The target was a thioesterase domain-containing protein from Bacillota.

Target sequence: MSTLEEIKNNRIQQNRFMTYNFIELSTLEQDRAECRLTLRTESTNPYGMLHGGALYTLADCATGSAAHSDGRTYVTQNSSMSFLANIKEGTAVAVAAVVHRGRKTCLVNVNITNEATGKLLATGSFTFFCTSKE

Starting minibinder sequence: SSSELEEEQDQQARQMYRQMIQAIRDAKDAAEDPETREQLQQLLDKFTSIDPDQITHDEMFDFLDGLSDDEFALLLDAMQ

Predicted structure:
């Protein structure tokens, strides 16, 4: 049985898209993950704010990490996001929490907040299908 | 308003459930092997035994979690 630290390290090593997008997996707990994205030029839209795609990738990394916290493998089946606010500086923090974990399905909610103020930037819901065989 | 949130979750679940039914149906129609076609028909019958316009959020997840490993693998194959 893999420890949460081993699962976290594997996610960091195997999810090259996460590191390519400057996203840090800062916390992995059972059924919970926290990812961070500090604003930089590569992550911005033409208005100098975080790109919607960067916010989506941040949410995907956090929710996927939370889903994988039981050590099984998953694919994203469905997702939705609402973009409510943005930042021009600082760090966006995504906190993902599993709200349903079944034998085949895992539903994960995510909130993205401004680290400095706590203001909600985006919220989302991701459904994962377990690909592990028992 | 918790009723409104529940209705929104149910509508999202119904859309997902209908998409799964369509994927199974499309896979069945495309299958050339008779045994595979029969397995997909049995899965389709199981899915359509629950009204896809009335299924609730919780019922859909309970249903999916109750599928056998073989049934779920077949669903995943149908969805790609």
């Amino acid at each position: 049985m893999s420890t949460l630290e081993e699962i976290k390290n594997n996610r960091i090593q195997q999810n090259r898209f996460m590191t390519y997008n400057f996203i840090e997996l800062s916390t992995l707990e059972q059924d919970r993950a926290e990812c961070r994205l500090t604003l930089r030029t590569e992550s911005t839209n033409p208005y100098g704010m975080l790109h919607g795609g960067a916010l989506y990738t941040l949410a995907d990394c956090a929710t996927g990490s939370a889903a994988h916290s039981d050590g099984r493998t998953y694919v994203t089946q469905n997702s939705s996001m609402s973009f409510l606010a943005n930042i021009k500086e600082g760090t966006a923090v995504a906190v993902a929490a599993v709200v349903h974990r079944g034998r085949k399905t895992c539903l994960v909610n995510v909130n993205i907040t401004n680290e400095a103020t706590g203001k909600l930037l985006a919220t989302g819901s991701f459904t994962f299908f377990c690909t592990s065989k028992e | 308003s918790s009723s409104e949130l529940e209705e929104e979750q149910d509508q999202q679940a119904r859309q997902m459930y209908r998409q799964m039914i369509q994927a199974i149906r499309d896979a069945k129609d495309a299958a050339e092997d008779p045994e595979t076609r029969e397995q997909l028909q049995q899965l389709l019958d199981k899915f359509t035994s629950i009204d896809p316009d009335q299924i609730t959020h919780d019922e859909m997840f309970d249903f999916l979690d109750g599928l056998s490993d073989d049934e779920f693998a077949l669903l995943l194959d149908a969805m790609q």

All structures and binding effects described here were predicted computationally, and none was measured.

Changing the binder's S to A at position 68 left predicted binding about the same. This loop serine had only grazed the target's R103 and K104, and alanine made no steady contact. The hydroxyl appeared dispensable, and the starting design was retained.

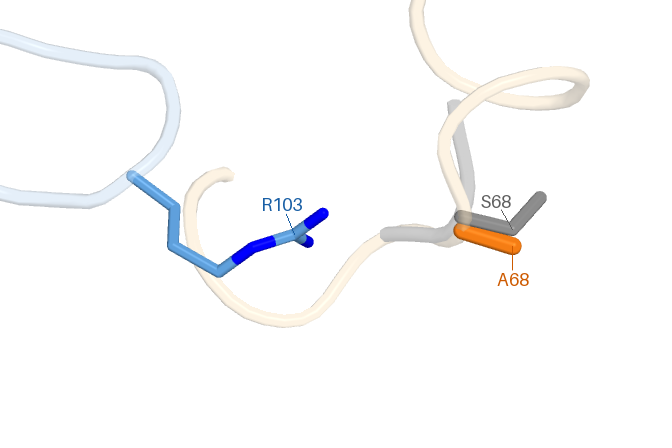
S to A at position 68 near target R103, with the old side chain in gray, the new one in orange and the target in blue. Each close-up shows one of several predicted models, with close polar atoms joined by dashes; the discussion ignores those that don't recur across predictions.

The next mutant combined M to A at position 20, L to R at position 64, D to G at position 69 and F to Y at position 72, and was predicted to diminish binding sharply. No reliable pose emerged. In the starting design, binder M20, L64 and F72 all rested against the target's F129, while binder D69 formed salt bridges with target R103 and K104. Placing a charge in that hydrophobic cluster and removing the acid could both have been costly, but the effects could not be separated.

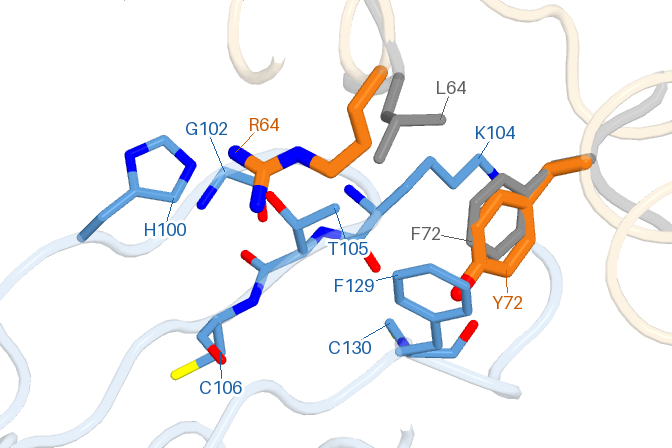
F to Y at position 72 and L to R at position 64, overlaid on the earlier pose near target K104, T105 and F129.

With E to A at position 7, Q to A at position 11, S to A at position 49 and M to L at position 79, the modelled interface was about as good as before. The first three positions had no steady target contact in either form. In helix 4, leucine kept the methionine's contact with target F129 but lost Q77, while binder M16 newly reached F129. The mutant was not kept.

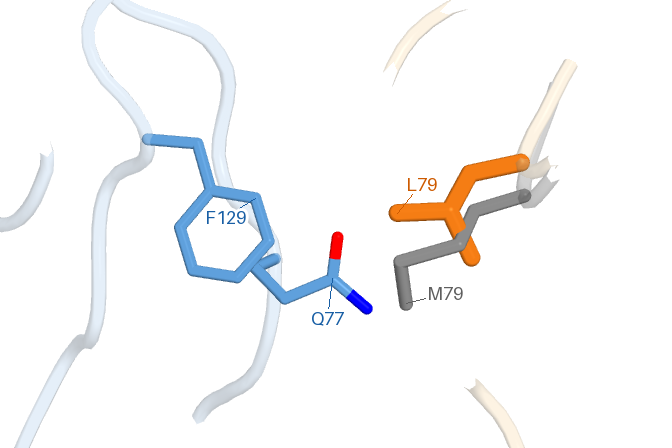
M to L at position 79 beside target Q77 and F129.

M to F at position 20, G to M at position 66, L to N at position 76 and M to V at position 79 were together computed to be neutral. Binder F20 reached target Q77 as well as F129, whereas V79 gave up Q77, and position 66 lost a faint contact with target R103. Binder N76 and V79 still lay against F129, now joined by L75. This side of the cluster seemed to accept varied side chains, and the starting design remained the best design so far.

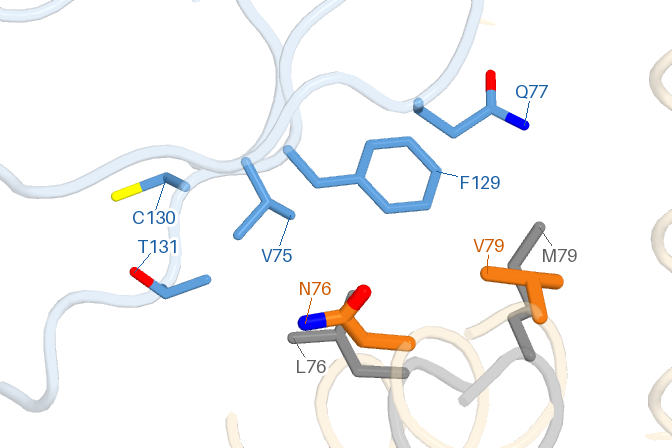
L to N at position 76 and M to V at position 79 near target Q77, F129 and T131.

A mutant carrying L to Y at position 64, L to V at position 67, F to W at position 72 and L to I at position 76 was computed to be highly unfavorable, and its placement was uncertain. Binder L64 had fitted against target T105 and F129, F72 against K104 and F129, and L76 against F129. The backbone of binder L67 had hydrogen-bonded to target R103. Larger rings at 64 and 72 may have crowded the space around F129.

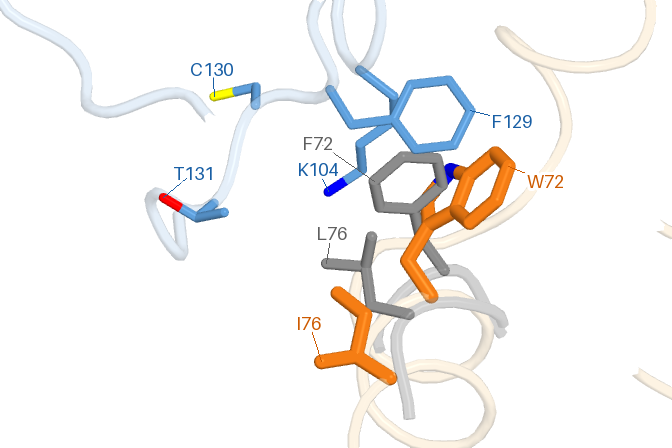
F to W at position 72 and L to I at position 76, overlaid on the earlier pose near target K104 and F129.

After M to F at position 16, S to N at position 68, L to W at position 76 and M to L at position 79, the modelled interface deteriorated. Binder M16 had contacted target N78, and L76 and M79 had flanked target F129. Without a dependable pose the cause stayed unclear, although the bulk of tryptophan was a candidate.

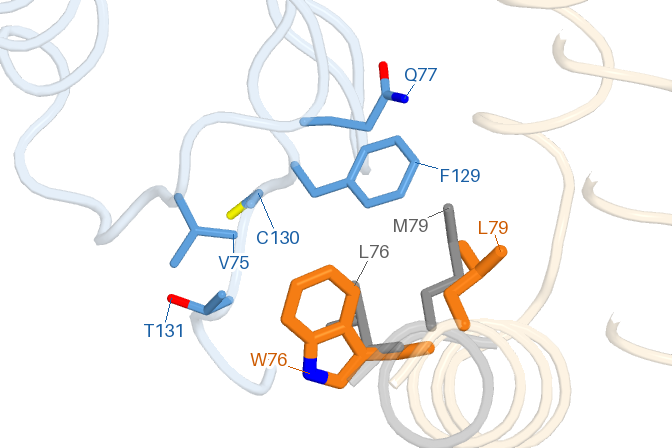
L to W at position 76 and M to L at position 79 near target Q77, F129 and T131.

Pairing D to Q at position 65 with L to M at position 75 was predicted to diminish binding greatly and gave no trustworthy pose. Binder L75 had only brushed target F129. Binder D65, in helix 3, had hydrogen-bonded to target H100 and T105 and to the backbone of R103, K104 and T105. A short carboxylate is well suited to accepting bonds from a loop's backbone amides, so the longer, neutral glutamine was the likelier cause.

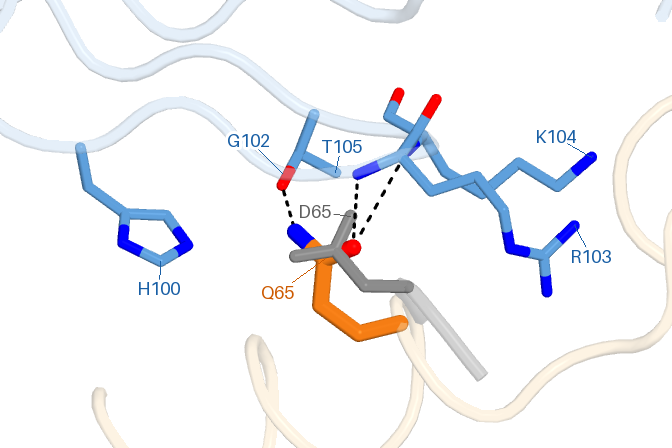
D to Q at position 65 beside target H100 and the stretch from G102 to T105.

H to Q at position 57 and M to L at position 79 were jointly predicted to boost binding. The contacts did not explain the gain: position 57, in helix 3, only skimmed target L107 before and after, and binder L79 kept target F129 while losing Q77. Neither mutation was tested alone. Both were carried forward in what became the best design so far.

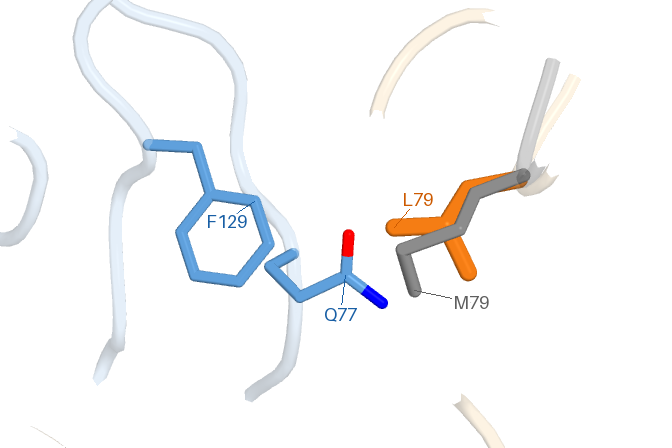
M to L at position 79 with target Q77 and F129.

The combination of Q to I at position 12, M to A at position 20, L to A at position 67 and F to I at position 72 proved strongly unfavorable in the computation. The binder could not be placed with confidence. Its Q12 had been marginal, just reaching target S80, but M20 and F72 had helped cover target F129. Shrinking both, along with the loop residue at 67, probably removed too much hydrophobic bulk.

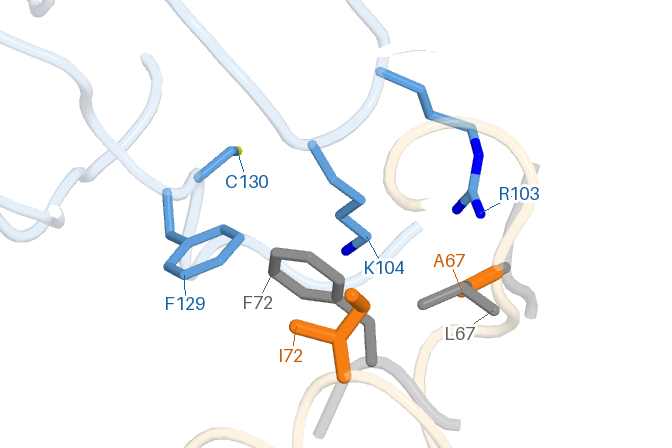
F to I at position 72 and L to A at position 67 near target R103, K104 and F129.

The modelled interface improved with the single mutation L to F at position 67. This loop residue hydrogen-bonded to target R103 through its backbone both before and after, and the ring added no target contact. New contacts appeared elsewhere: binder M16 with target Q77, binder D69 with target K133, and binder L76 with target T131. The phenylalanine may therefore have acted indirectly, by adjusting how the binder's helices sat together. It was retained.

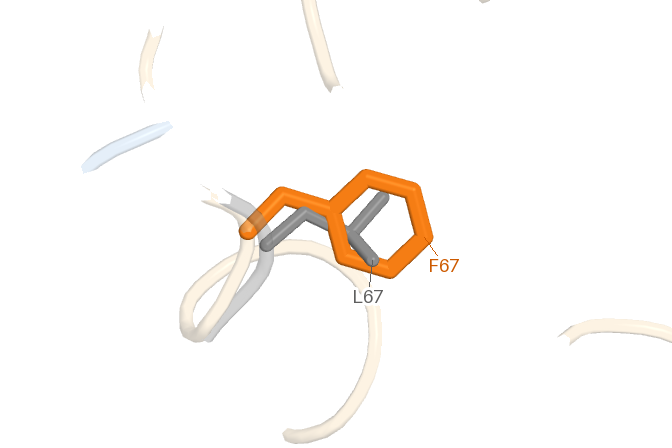
L to F at position 67, with no target residue close enough to be drawn.

A large loss of predicted binding followed M to E at position 16, M to L at position 20, D to N at position 65 and L to M at position 76. Binder E16 gained a hydrogen bond to target N78 but no longer touched Q77 or T127. Binder N65 still bonded to T105 and the target loop's backbone, yet lost the bond to H100. Binder L20 and M76 stayed on target F129, though M76 lost T131. Binder D69 was no longer close to the like-charged target E134, but any relief was apparently outweighed, plausibly by the reduced packing at 16 and the missing charge at 65.

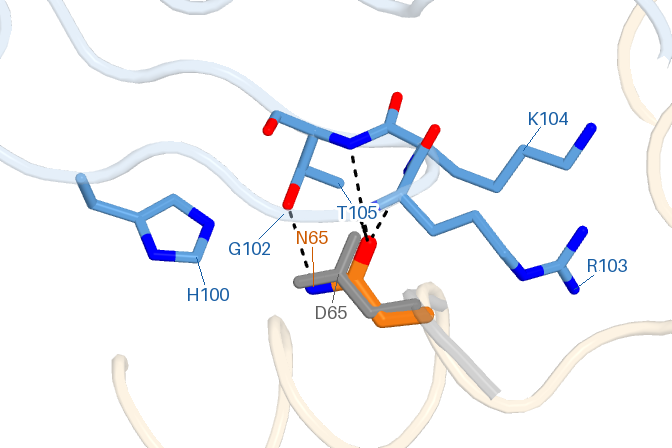
D to N at position 65 beside target H100, G102, R103, K104 and T105.

Introducing M to F at position 16, M to L at position 20, A to D at position 73 and D to R at position 77 was computed to be favorable. In helix 1, binder F16 kept target Q77 and N78 and exchanged T127 for F129, on which binder L20 also remained. Position 73 stayed at the fringe of target K133, position 77 made no steady contact, and binder D69 lost its packing against K133. Aromatic contact between F16 and F129 was a plausible benefit, although it was not isolated and F16 had also appeared in an unfavorable mutant. All four mutations entered the best design so far.

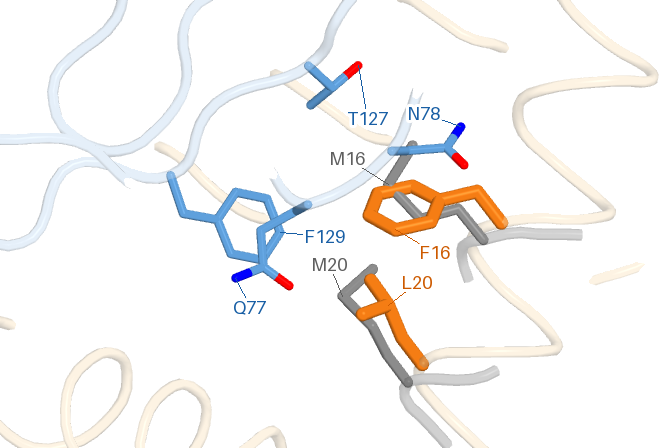
M to F at position 16 and M to L at position 20 near target Q77, N78, T127 and F129.

R to K at position 18 and K to A at position 28 made no appreciable difference to predicted binding. Both helix 1 positions lacked steady target contacts before and after, and neither mutation was adopted.

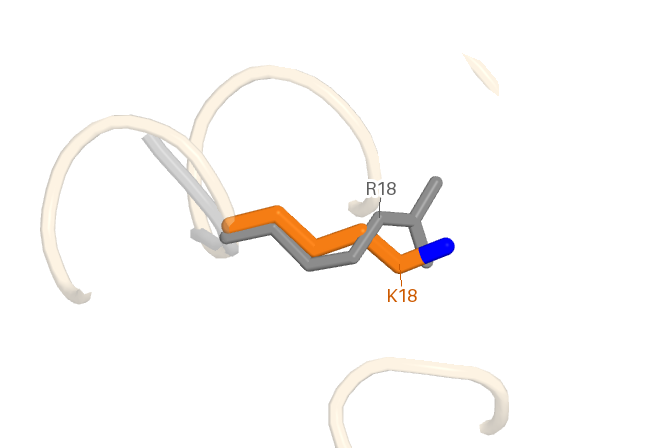
R to K at position 18, with no target residue near enough to be shown.

When L to E at position 20, F to L at position 61, G to D at position 66 and D to N at position 69 were combined, the modelled interface deteriorated severely. Binder E20 scarcely reached target F129, a poor partner for a carboxylate. Binder L61 kept target H100, T105 and L107 but lost T127, while position 66 remained peripheral to target R103. Binder N69 held only a hydrogen bond to target K104, in place of the salt bridges with R103 and K104 and a bond to the E134 backbone. Binder L76 also lost target T131. Both packing and charge pairing thus appeared to suffer.

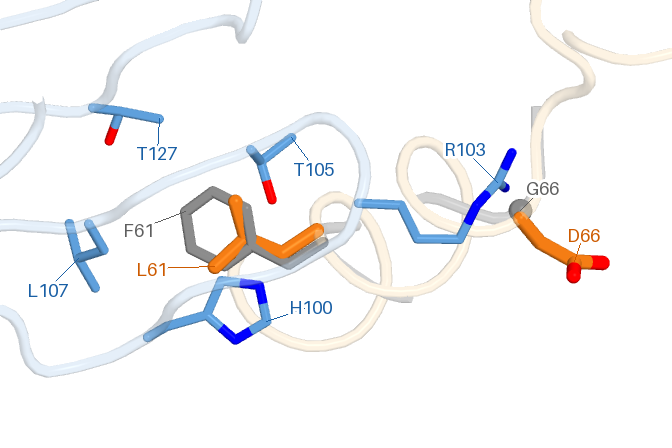
F to L at position 61 and G to D at position 66 near target H100, R103, T105, L107 and T127.

The mutant with F to L at position 16, F to W at position 61, F to Y at position 72 and L to P at position 79 was predicted to diminish binding drastically, and no convincing pose was found. Binder F16, F72 and L79 had all contacted target F129, and F61 had lain across target H100, T105, L107 and T127. Tryptophan may have been too large there, tyrosine may have buried a hydroxyl, and proline could have disturbed the end of helix 4.

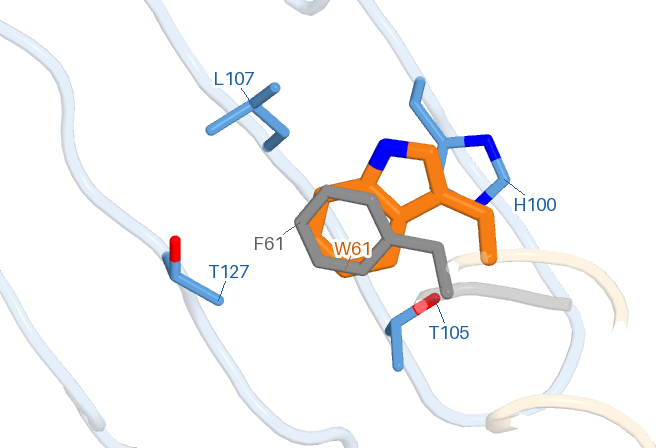
F to W at position 61 among target H100, T105, L107 and T127.

L to F at position 20 together with D to Y at position 65 was computed to be very unfavorable, leaving the pose unresolved. Position 20 had contacted target F129 and had accepted phenylalanine in an earlier mutant. Suspicion therefore fell on tyrosine, whose bulky ring was unlikely to reproduce the aspartate's hydrogen bonds with the target loop.

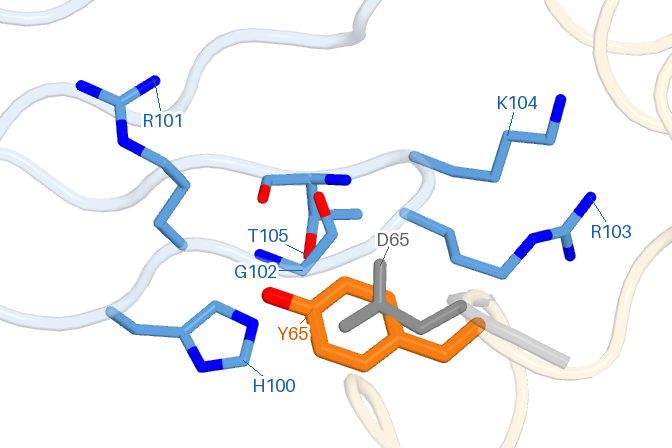
D to Y at position 65, overlaid on the earlier pose beside target H100 through T105.

Predicted binding held steady with R to K at position 18 and D to N at position 62. Neither position engaged the target consistently in either form, so the acid at 62, unlike those at 65 and 69, seemed expendable. The mutant was not taken forward.

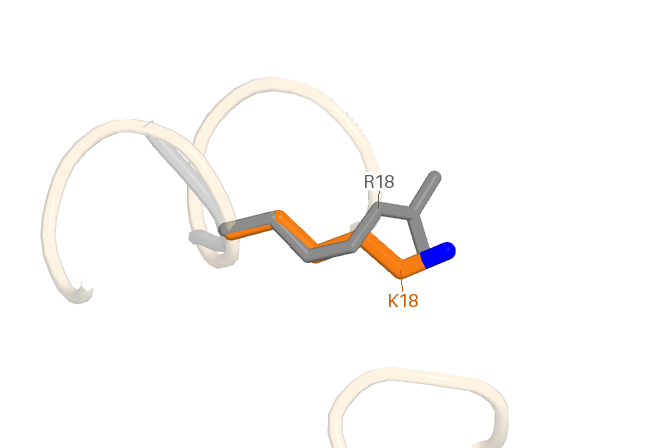
R to K at position 18, drawn without target residues because none lay close enough.

The best design overall carried F16, L20, Q57, F67, D73, R77 and L79 as its changes from the start. It had a confidently modelled interface and was predicted to bind far better than the starting design.

Final sequence: SSSELEEEQDQQARQFYRQLIQAIRDAKDAAEDPETREQLQQLLDKFTSIDPDQITQDEMFDFLDGFSDDEFDLLLRALQ

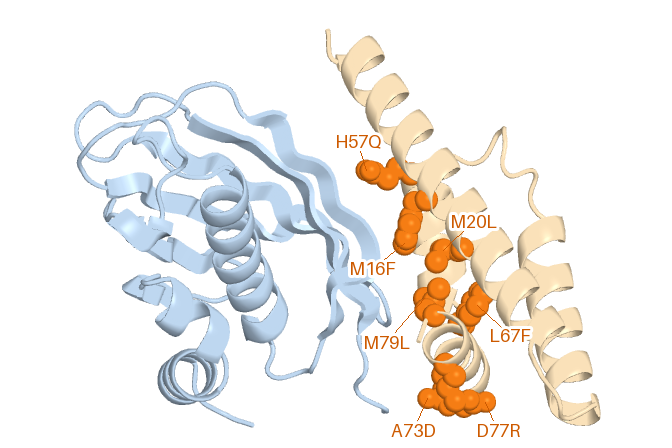
The whole final complex, with the target in pale blue, the binder in pale orange and side chains that differ from the start as orange spheres.

The predictions favored a hydrophobic cluster around the target's strand residue F129, supplied by binder F16, L20, L64, F72, L76 and L79, with F61 covering target H100, T105, L107 and T127. Against the neighboring basic loop they favored two aspartates: binder D65 for hydrogen bonds to target H100, T105 and the loop backbone, and binder D69 for salt bridges with target R103 and K104. Phenylalanine at binder position 67 was the only mutation computed to be favorable on its own.

Binder positions 20, 76 and 79 tolerated some variation, whereas every mutant that altered 61, 64, 65, 69 or 72 was predicted to bind far worse. Those mutants all carried other changes, so individual blame remained an inference. On that evidence, the predictions argued against neutralizing either aspartate, placing charges in the hydrophobic cluster, trimming its side chains to alanine, or crowding it with tryptophan or tyrosine.